# Shaping a nanobody against PemK

A glutamate on a helix of the growth inhibitor PemK reaches toward two loops of our nanobody, taking a hydrogen bond from one and a salt bridge from the other. Let's explore the surface around it. All the structures and binding effects here are computed, and none has been measured.

The target: MSIYVQGDLLKAEGIRDLILVVSKNVYNKTRQAIVCPVRDGRYSSPTTYILEEKGQTVICDHLRYLDLDARNVRKTGEVSINDIVEISNIIESLFDYY

The starting nanobody: DVQLQASGGGSVQAGGSLRLSCVASQNLDTFRSLGWYRQVPGSQRERVALIFFRKIQYAGSVEGRFTISRDNAKNSIYLQMNNLKPEDSAVYYCRAVEGEHYWGQGTQVTVSS

Here is the predicted structure of the unmutated complex.
């Protein structure tokens, strides 16, 4: 079966939120993912990202590990490459040391 | 409301240079990211260059040829485009993000061989 890729929007059994795969494809090949919740509405903050054209917001600091073999998971869509670049930058900024 | 005004496009021979400008209606420090994107008909807008806080990122196809910069005093971002190629022909858009997304109107760049 296909491995889910960075930028995929998923629904997983037992998880209320729509979830976005934010981990790199090389990590995802082990049938796992790091995901962020996506919630309806437009919420502006330093750690959120409003998706263009969807009326939804990614909560970029709410990172969660999923074992994709342990859950029924289905792909429901994907975000643009431009969105995932911005989201990845926000996630990386959580860990910058200056 | 945020306004972005892009300018500086035009026609140039391959190997030539152009400089694009984008003036924002507010202080650039209010945005977490500032960038240039381009679009050819029938395709999605693609990232060309992005300033995200202290990081600068370029598309691989332009790295080494294009330089993004900013002038906070003029509320402006720039794209210096050197060694232009026909495949660089596109409408170029500036973009700013603070939470909401703001786009300029676009400026046409045409590179002839």
């Amino acid at each position: 079966m296909s491995i889910y890729v960075q930028g995929d929007l998923l629904k997983a059994e037992g998880i209320r939120d729509l979830i976005l795969v934010v981990s790199k494809n090389v990590y995802n090949k082990t049938r796992q993912a790091i995901v962020c919740p996506v919630r309806d509405g437009r919420y502006s903050s330093p750690t959120t990202y409003i998706l263009e054209e969807k009326g939804q917001t990614v909560i970029c600091d709410h990172l969660r590990y999923l074992d994709l073999d342990a859950r029924n998971v289905r792909k429901t869509g994907e975000v643009s490459i431009n969105d995932i670049v911005e989201i990845s930058n926000i996630i990386e900024s959580l860990f910058d040391y200056y | 409301d945020v306004q972005l005004q892009a300018s500086g496009g035009g026609s140039v021979q391959a190997g030539g240079s152009l400089r694009l400008s984008c003036v924002a209606s507010q202080n650039l420090d209010t945005f977490r990211s500032l960038g240039w994107y381009r679009q050819v008909p029938g395709s999605q807008r693609e990232r060309v260059a992005l300033i995200f806080f202290r990081k600068i990122q370029y598309a691989g196809s332009v790295e080494g040829r294009f330089t993004i910069s900013r002038d906070n005093a003029k509320n402006s971002i720039y794209l210096q485009m050197n060694n232009l190629k026909p495949e660089d022909s596109a409408v170029y858009y500036c973009r700013a993000v603070e939470g909401e997304h703001y786009w300029g109107q676009g400026t046409q760049v045409t590179v002839s061989s």

Numbering runs sequentially along each chain, with no antibody scheme. Our glutamate is PemK's Glu86, and its helix also presents Asn89, Ile90, Glu92 and Ser93, mainly to the binder's CDR2. CDR3 meets a target loop around Ser44 and a strand carrying Tyr49 and Ile50. We compare each variant with the working design, the best so far.

## 1. Positions 33, 95 and 97

In the binder, we change Ser33 to Tyr, Arg95 to His and Val97 to Lys, and the modelled interaction gets much weaker. All three original residues meet the target's Glu86: Ser33 by a hydrogen bond, Arg95 by a salt bridge and Val97 only lightly. The variant has no reliable pose. Tyrosine may crowd a spot that suits serine, but we cannot separate the effects.

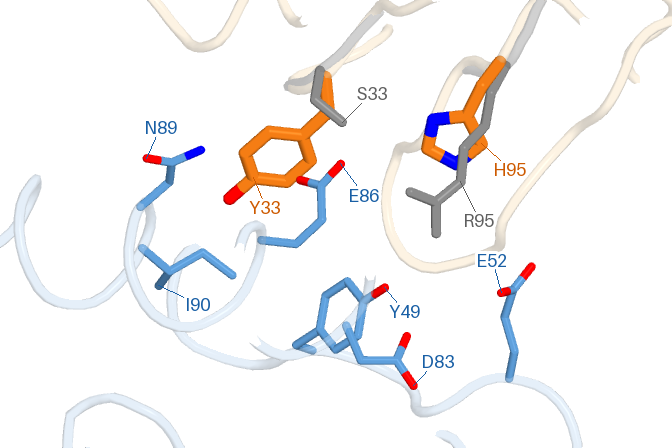
Ser33 to Tyr and Arg95 to His, overlaid on the earlier pose, with old side chains gray, new ones orange and target residues, including Tyr49 and Glu86, blue. In every panel, a dashed line is a polar contact in that particular model; some don't hold up in repeat predictions, and the text doesn't count them.

## 2. Positions 95, 98 and 99

Arg95 to Leu, Glu98 to His and Gly99 to Tyr also weaken the modelled interaction greatly. Leucine removes a positive charge beside the target's Glu86, while tyrosine adds bulk where glycine brushes the target's Ser44 and Ile50. Either could matter, though the new contacts are uncertain.

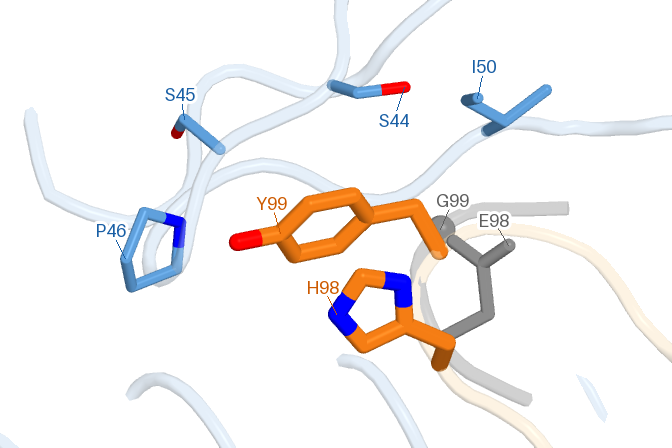
Gly99 to Tyr and Glu98 to His near target Ser44, Pro46 and Ile50.

## 3. Positions 33, 52 and 55

With Ser33 to Glu, Phe52 to Val and Lys55 to Asp, the modelled interaction is far weaker. In the working design, Phe52 rests against the target's Asn89 and Ile90, and Lys55 pairs with its Glu92. The variant cannot be placed confidently, plausibly because its new acids repel Glu86 and Glu92.

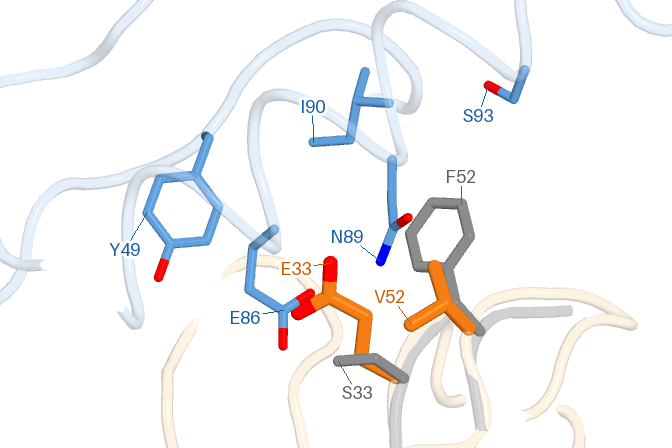
Phe52 to Val and Ser33 to Glu, overlaid on the earlier pose near target Glu86, Asn89 and Ile90.

## 4. Positions 57, 97 and 100

Next come Gln57 to Trp, Val97 to Ile and Glu100 to Thr, and the modelled interaction weakens sharply. Gln57 hydrogen-bonds to the target's Asn89, and Glu100 forms a salt bridge with its Arg42. Disturbing these polar pairs may be why no dependable pose emerges.

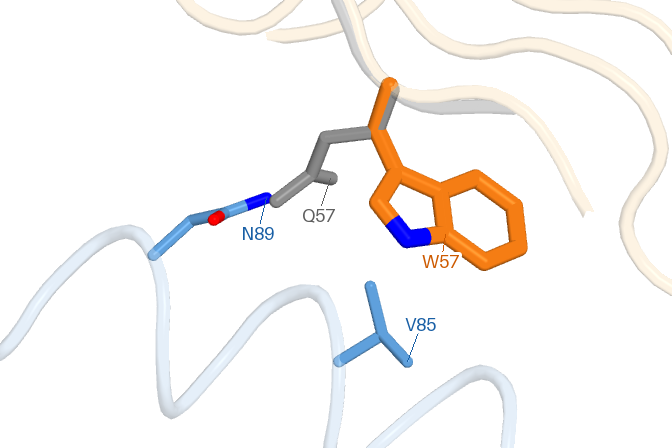
Gln57 to Trp, overlaid on the earlier pose near target Val85 and Asn89.

## 5. Position 53

Now we change Phe53 to Lys, and the modelled interaction gets stronger. Phenylalanine has no steady partner, and lysine only grazes the target's Ser93, so contacts explain little. Perhaps a positive charge suits this acidic helix. This variant becomes the working design.

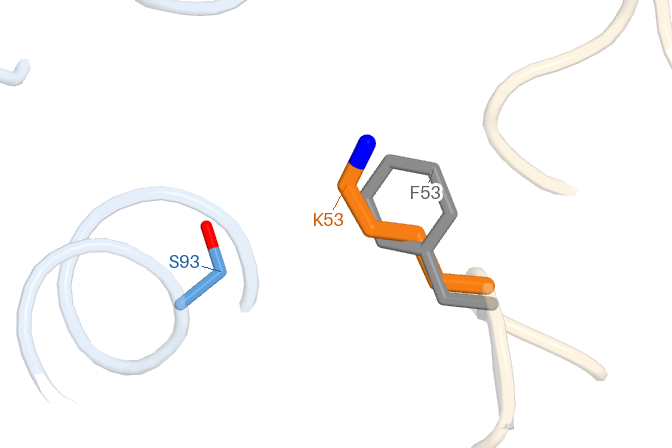
Phe53 to Lys beside target Ser93.

## 6. Positions 53, 98 and 99

Lys53 to Phe, Glu98 to Asn and Gly99 to Pro make the modelled interaction weaker. Proline settles against the target's Ser44 and Ile50, and binder His101 gains a hydrogen bond to Tyr49. However, positions 53 and 98 lose their light contacts, and binder Arg32 loses its bond to the Ser45 backbone. Undoing the previous replacement probably contributes.

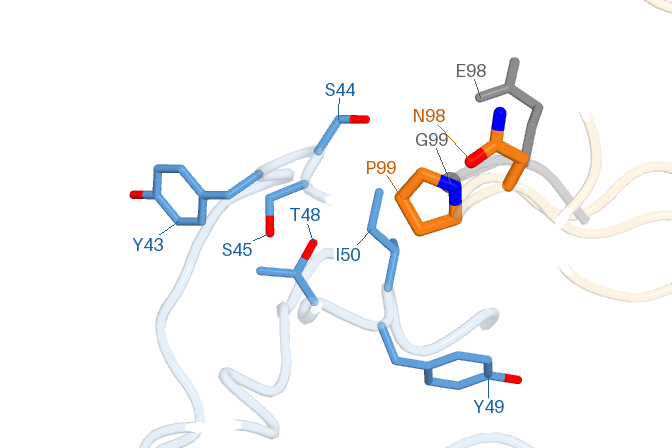
Gly99 to Pro and Glu98 to Asn near target Ser44, Tyr49 and Ile50.

## 7. Positions 32, 52 and 97

After Arg32 to Leu, Phe52 to Tyr and Val97 to Ile, the modelled interaction is much weaker, with no trustworthy pose. Leucine cannot reproduce Arg32's hydrogen bonds to the target backbone at Ser45 and Thr48, though that need not be the cause. Tyrosine's added hydroxyl might sit poorly near the target's hydrophobic Ile90.

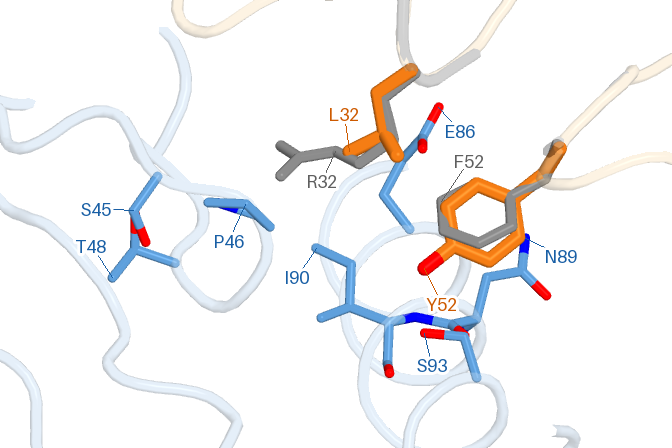
Arg32 to Leu and Phe52 to Tyr, overlaid on the earlier pose near target Ser45, Thr48 and Ile90.

## 8. Positions 52, 53 and 55

Within CDR2, Phe52 to Met, Lys53 to His and Lys55 to Arg leave the modelled interaction far weaker. Arginine could in principle still pair with the target's Glu92, but the ring against Ile90 is gone, as is most of the charge at binder position 53. With the pose uncertain, these are only suspects.

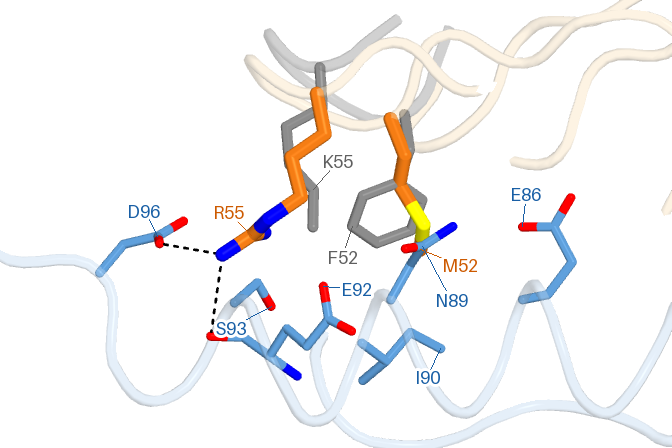
Phe52 to Met and Lys55 to Arg near target Asn89, Ile90 and Glu92.

## 9. Positions 33, 53 and 100

We try Ser33 to Thr, Lys53 to Arg and Glu100 to Leu, and get a much weaker modelled interaction. The first two preserve their chemistry, whereas leucine cannot form a salt bridge with the target's Arg42. That loss may contribute, but we have no reliable pose to check.

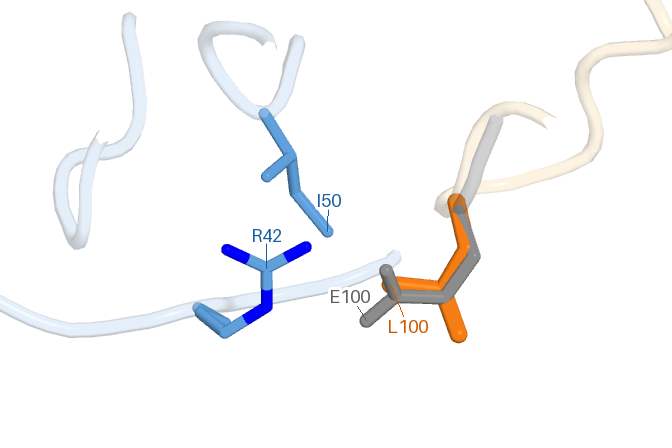
Glu100 to Leu, overlaid on the earlier pose near target Arg42 and Ile50.

## 10. Positions 52, 97 and 98

Phe52 to His, Val97 to Ser and Glu98 to Val weaken the modelled interaction severely, leaving the placement unresolved. Val97 and Glu98 only skim the target, so a reasonable guess is that polar histidine replaces phenylalanine poorly against the target's Asn89 and Ile90.

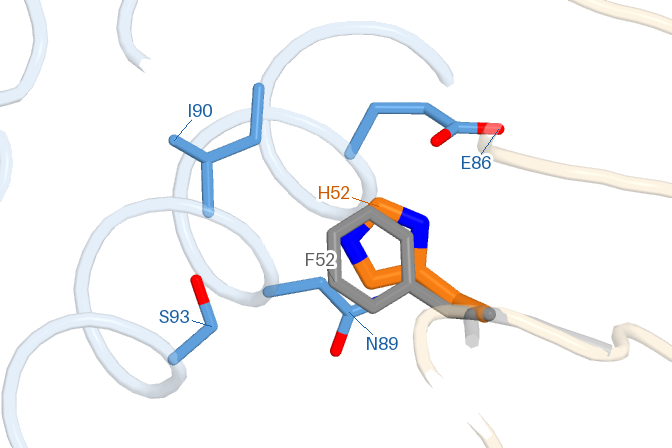
Phe52 to His, overlaid on the earlier pose near target Asn89 and Ile90.

## 11. Positions 50, 53 and 95

With Leu50 to Thr, Lys53 to Ala and Arg95 to Tyr, the modelled interaction gets weaker. Threonine loses leucine's packing against the target's Glu86, and alanine loses touch with Ser93. Arg95's hydrogen bond to Tyr49 and salt bridges to Glu52 and Glu86 give way to faint contacts. Binder Phe52 gains packing against Ser93, apparently too little to compensate.

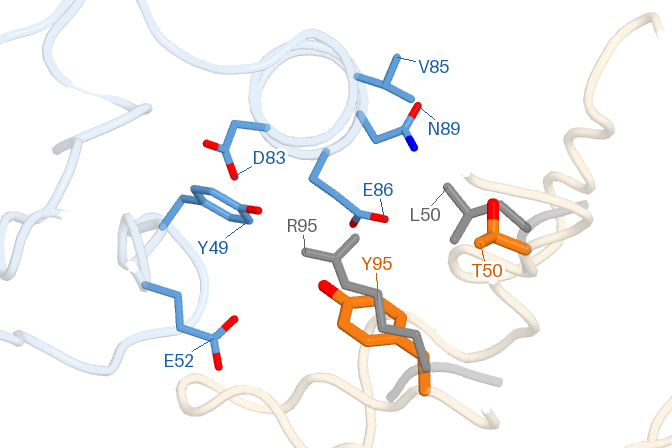
Arg95 to Tyr and Leu50 to Thr near target Tyr49, Glu52 and Glu86.

## 12. Positions 52, 95 and 99

Combining Phe52 to Leu, Arg95 to Lys and Gly99 to Glu makes the modelled interaction far weaker. No convincing pose remains. Lysine keeps the positive charge, so suspicion falls more on losing the ring against the target's helix or adding a side chain beside its Ile50.

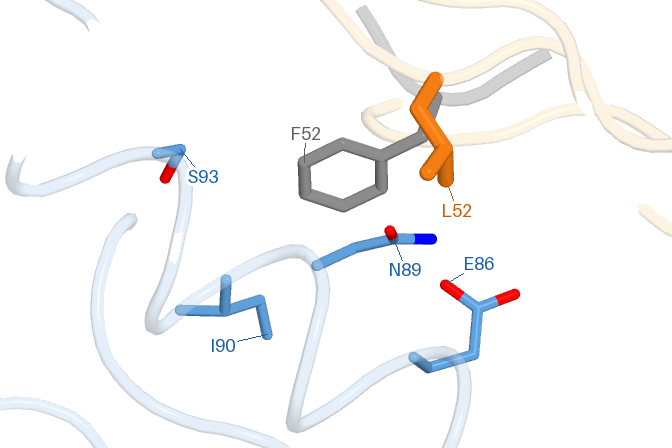
Phe52 to Leu, overlaid on the earlier pose near target Asn89 and Ile90.

## 13. Positions 32, 55 and 57

Take Arg32 to Thr, Lys55 to Leu and Gln57 to Val: the modelled interaction gets much weaker. The new contacts are unclear, but leucine and valine cannot supply the salt bridge to the target's Glu92 or the hydrogen bond to its Asn89, which may explain the drop.

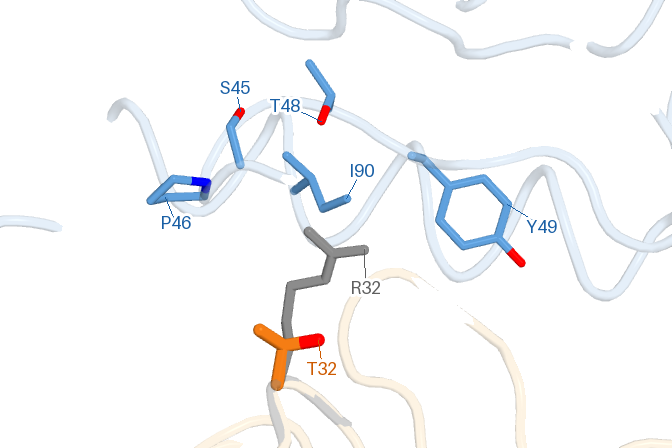
Arg32 to Thr, overlaid on the earlier pose near target Ser45, Thr48 and Ile90.

## 14. Positions 32, 50 and 98

Arg32 to Ile, Leu50 to Ile and Glu98 to Tyr make the modelled interaction stronger. Ile32 gives up arginine's bonds to the target backbone but still leans on Ile90, and the binder's Ile50 touches the helix more lightly than leucine. The new tyrosine lies along the target's Ser44, Ser45 and Pro46, with a backbone hydrogen bond to Ser44.

Nearby, binder Val97 packs against the target's Tyr49, His101 hydrogen-bonds to that same residue, and Gly99 bonds backbone to backbone with the target's Ile50. Binder Trp103 loses its bond to Glu52. A better-seated CDR3 may explain the gain, although no replacement is tested alone. All three enter the working design.

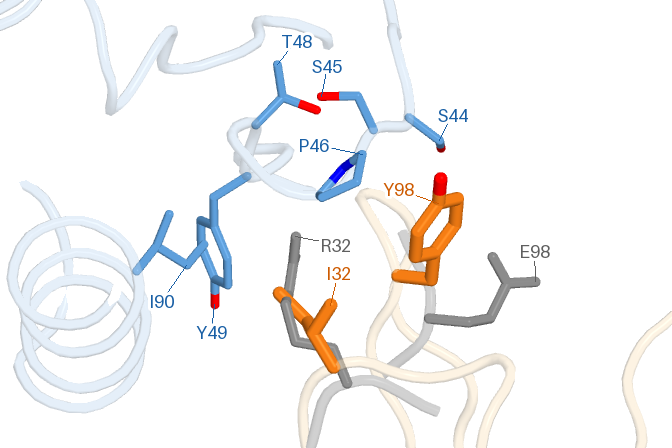
Arg32 to Ile and Glu98 to Tyr near target Ser44, Ser45, Pro46 and Ile90.

## 15. Positions 55, 98 and 99

Following Lys55 to Arg, Tyr98 to Phe and Gly99 to Glu, the modelled interaction is far weaker. Phenylalanine retains a ring for the target's loop, but glutamate may obstruct the close backbone approach that glycine makes to the target's Ile50. Without a credible pose, this remains an inference.

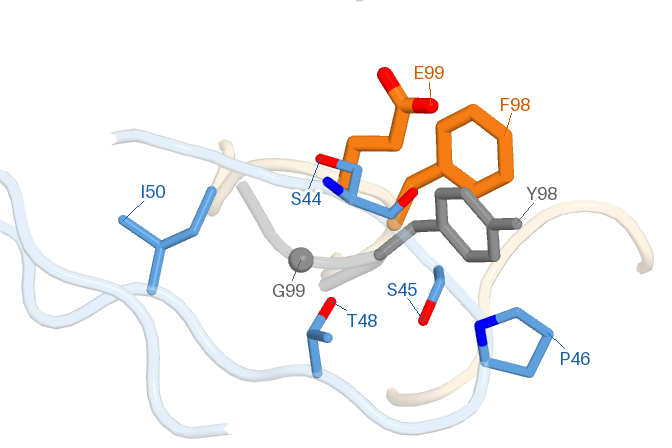
Tyr98 to Phe and Gly99 to Glu, overlaid on the earlier pose near target Ser44, Pro46 and Ile50.

## 16. Position 95

Arg95 to Lys leaves the modelled interaction essentially unchanged. Arginine's bonds to the target's Tyr49 and Glu86 fade to light contacts, while binder His101 gains a hydrogen bond to Glu52. Those arginine bonds therefore seem dispensable here, perhaps because a nearby positive charge is enough. The working design keeps arginine.

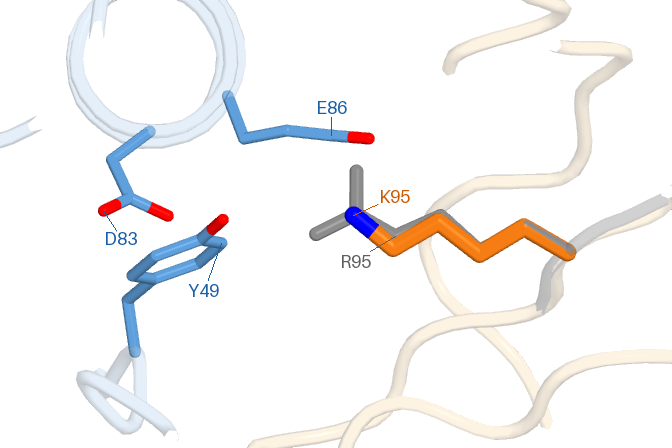
Arg95 to Lys near target Tyr49, Asp83 and Glu86.

## What PemK wants from a binder

The best design overall is variant 14: DVQLQASGGGSVQAGGSLRLSCVASQNLDTFISLGWYRQVPGSQRERVAIIFKRKIQYAGSVEGRFTISRDNAKNSIYLQMNNLKPEDSAVYYCRAVYGEHYWGQGTQVTVSS

It carries Arg32 to Ile, Leu50 to Ile, Phe53 to Lys and Glu98 to Tyr. Its modelled interaction is much stronger than the starting design's, with moderate confidence in the predicted interface.

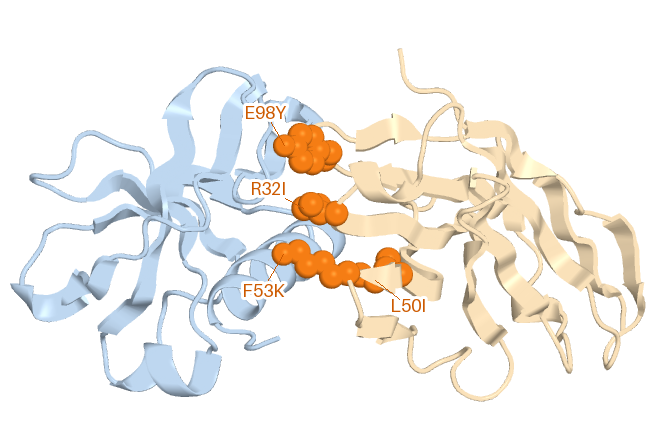
The final complex, with the target pale blue, the binder pale orange and side chains that differ from the start as orange spheres.

Along the target's helix, the predictions favor hydrophobic packing surrounded by polar partners. The binder's Ile32 and Phe52 cover Ile90, Ser33 and Gln57 hydrogen-bond to Glu86 and Asn89, and Lys55 pairs with Glu92. Either arginine or lysine serves at binder position 95. Lys53, the only replacement shown to help on its own, hydrogen-bonds to the target's Ser93 in the final model.

Along the target's loop and strand, they favor a close-fitting CDR3: tyrosine at 98, glycine at 99, an acid at 100 facing Arg42, and histidine at 101 against Tyr49.

The warnings are less certain, because they come from combined replacements. The predictions favor keeping Phe52, preserving the polar pairs, leaving position 99 free of bulk and avoiding acidic side chains opposite the target's Glu86 and Glu92.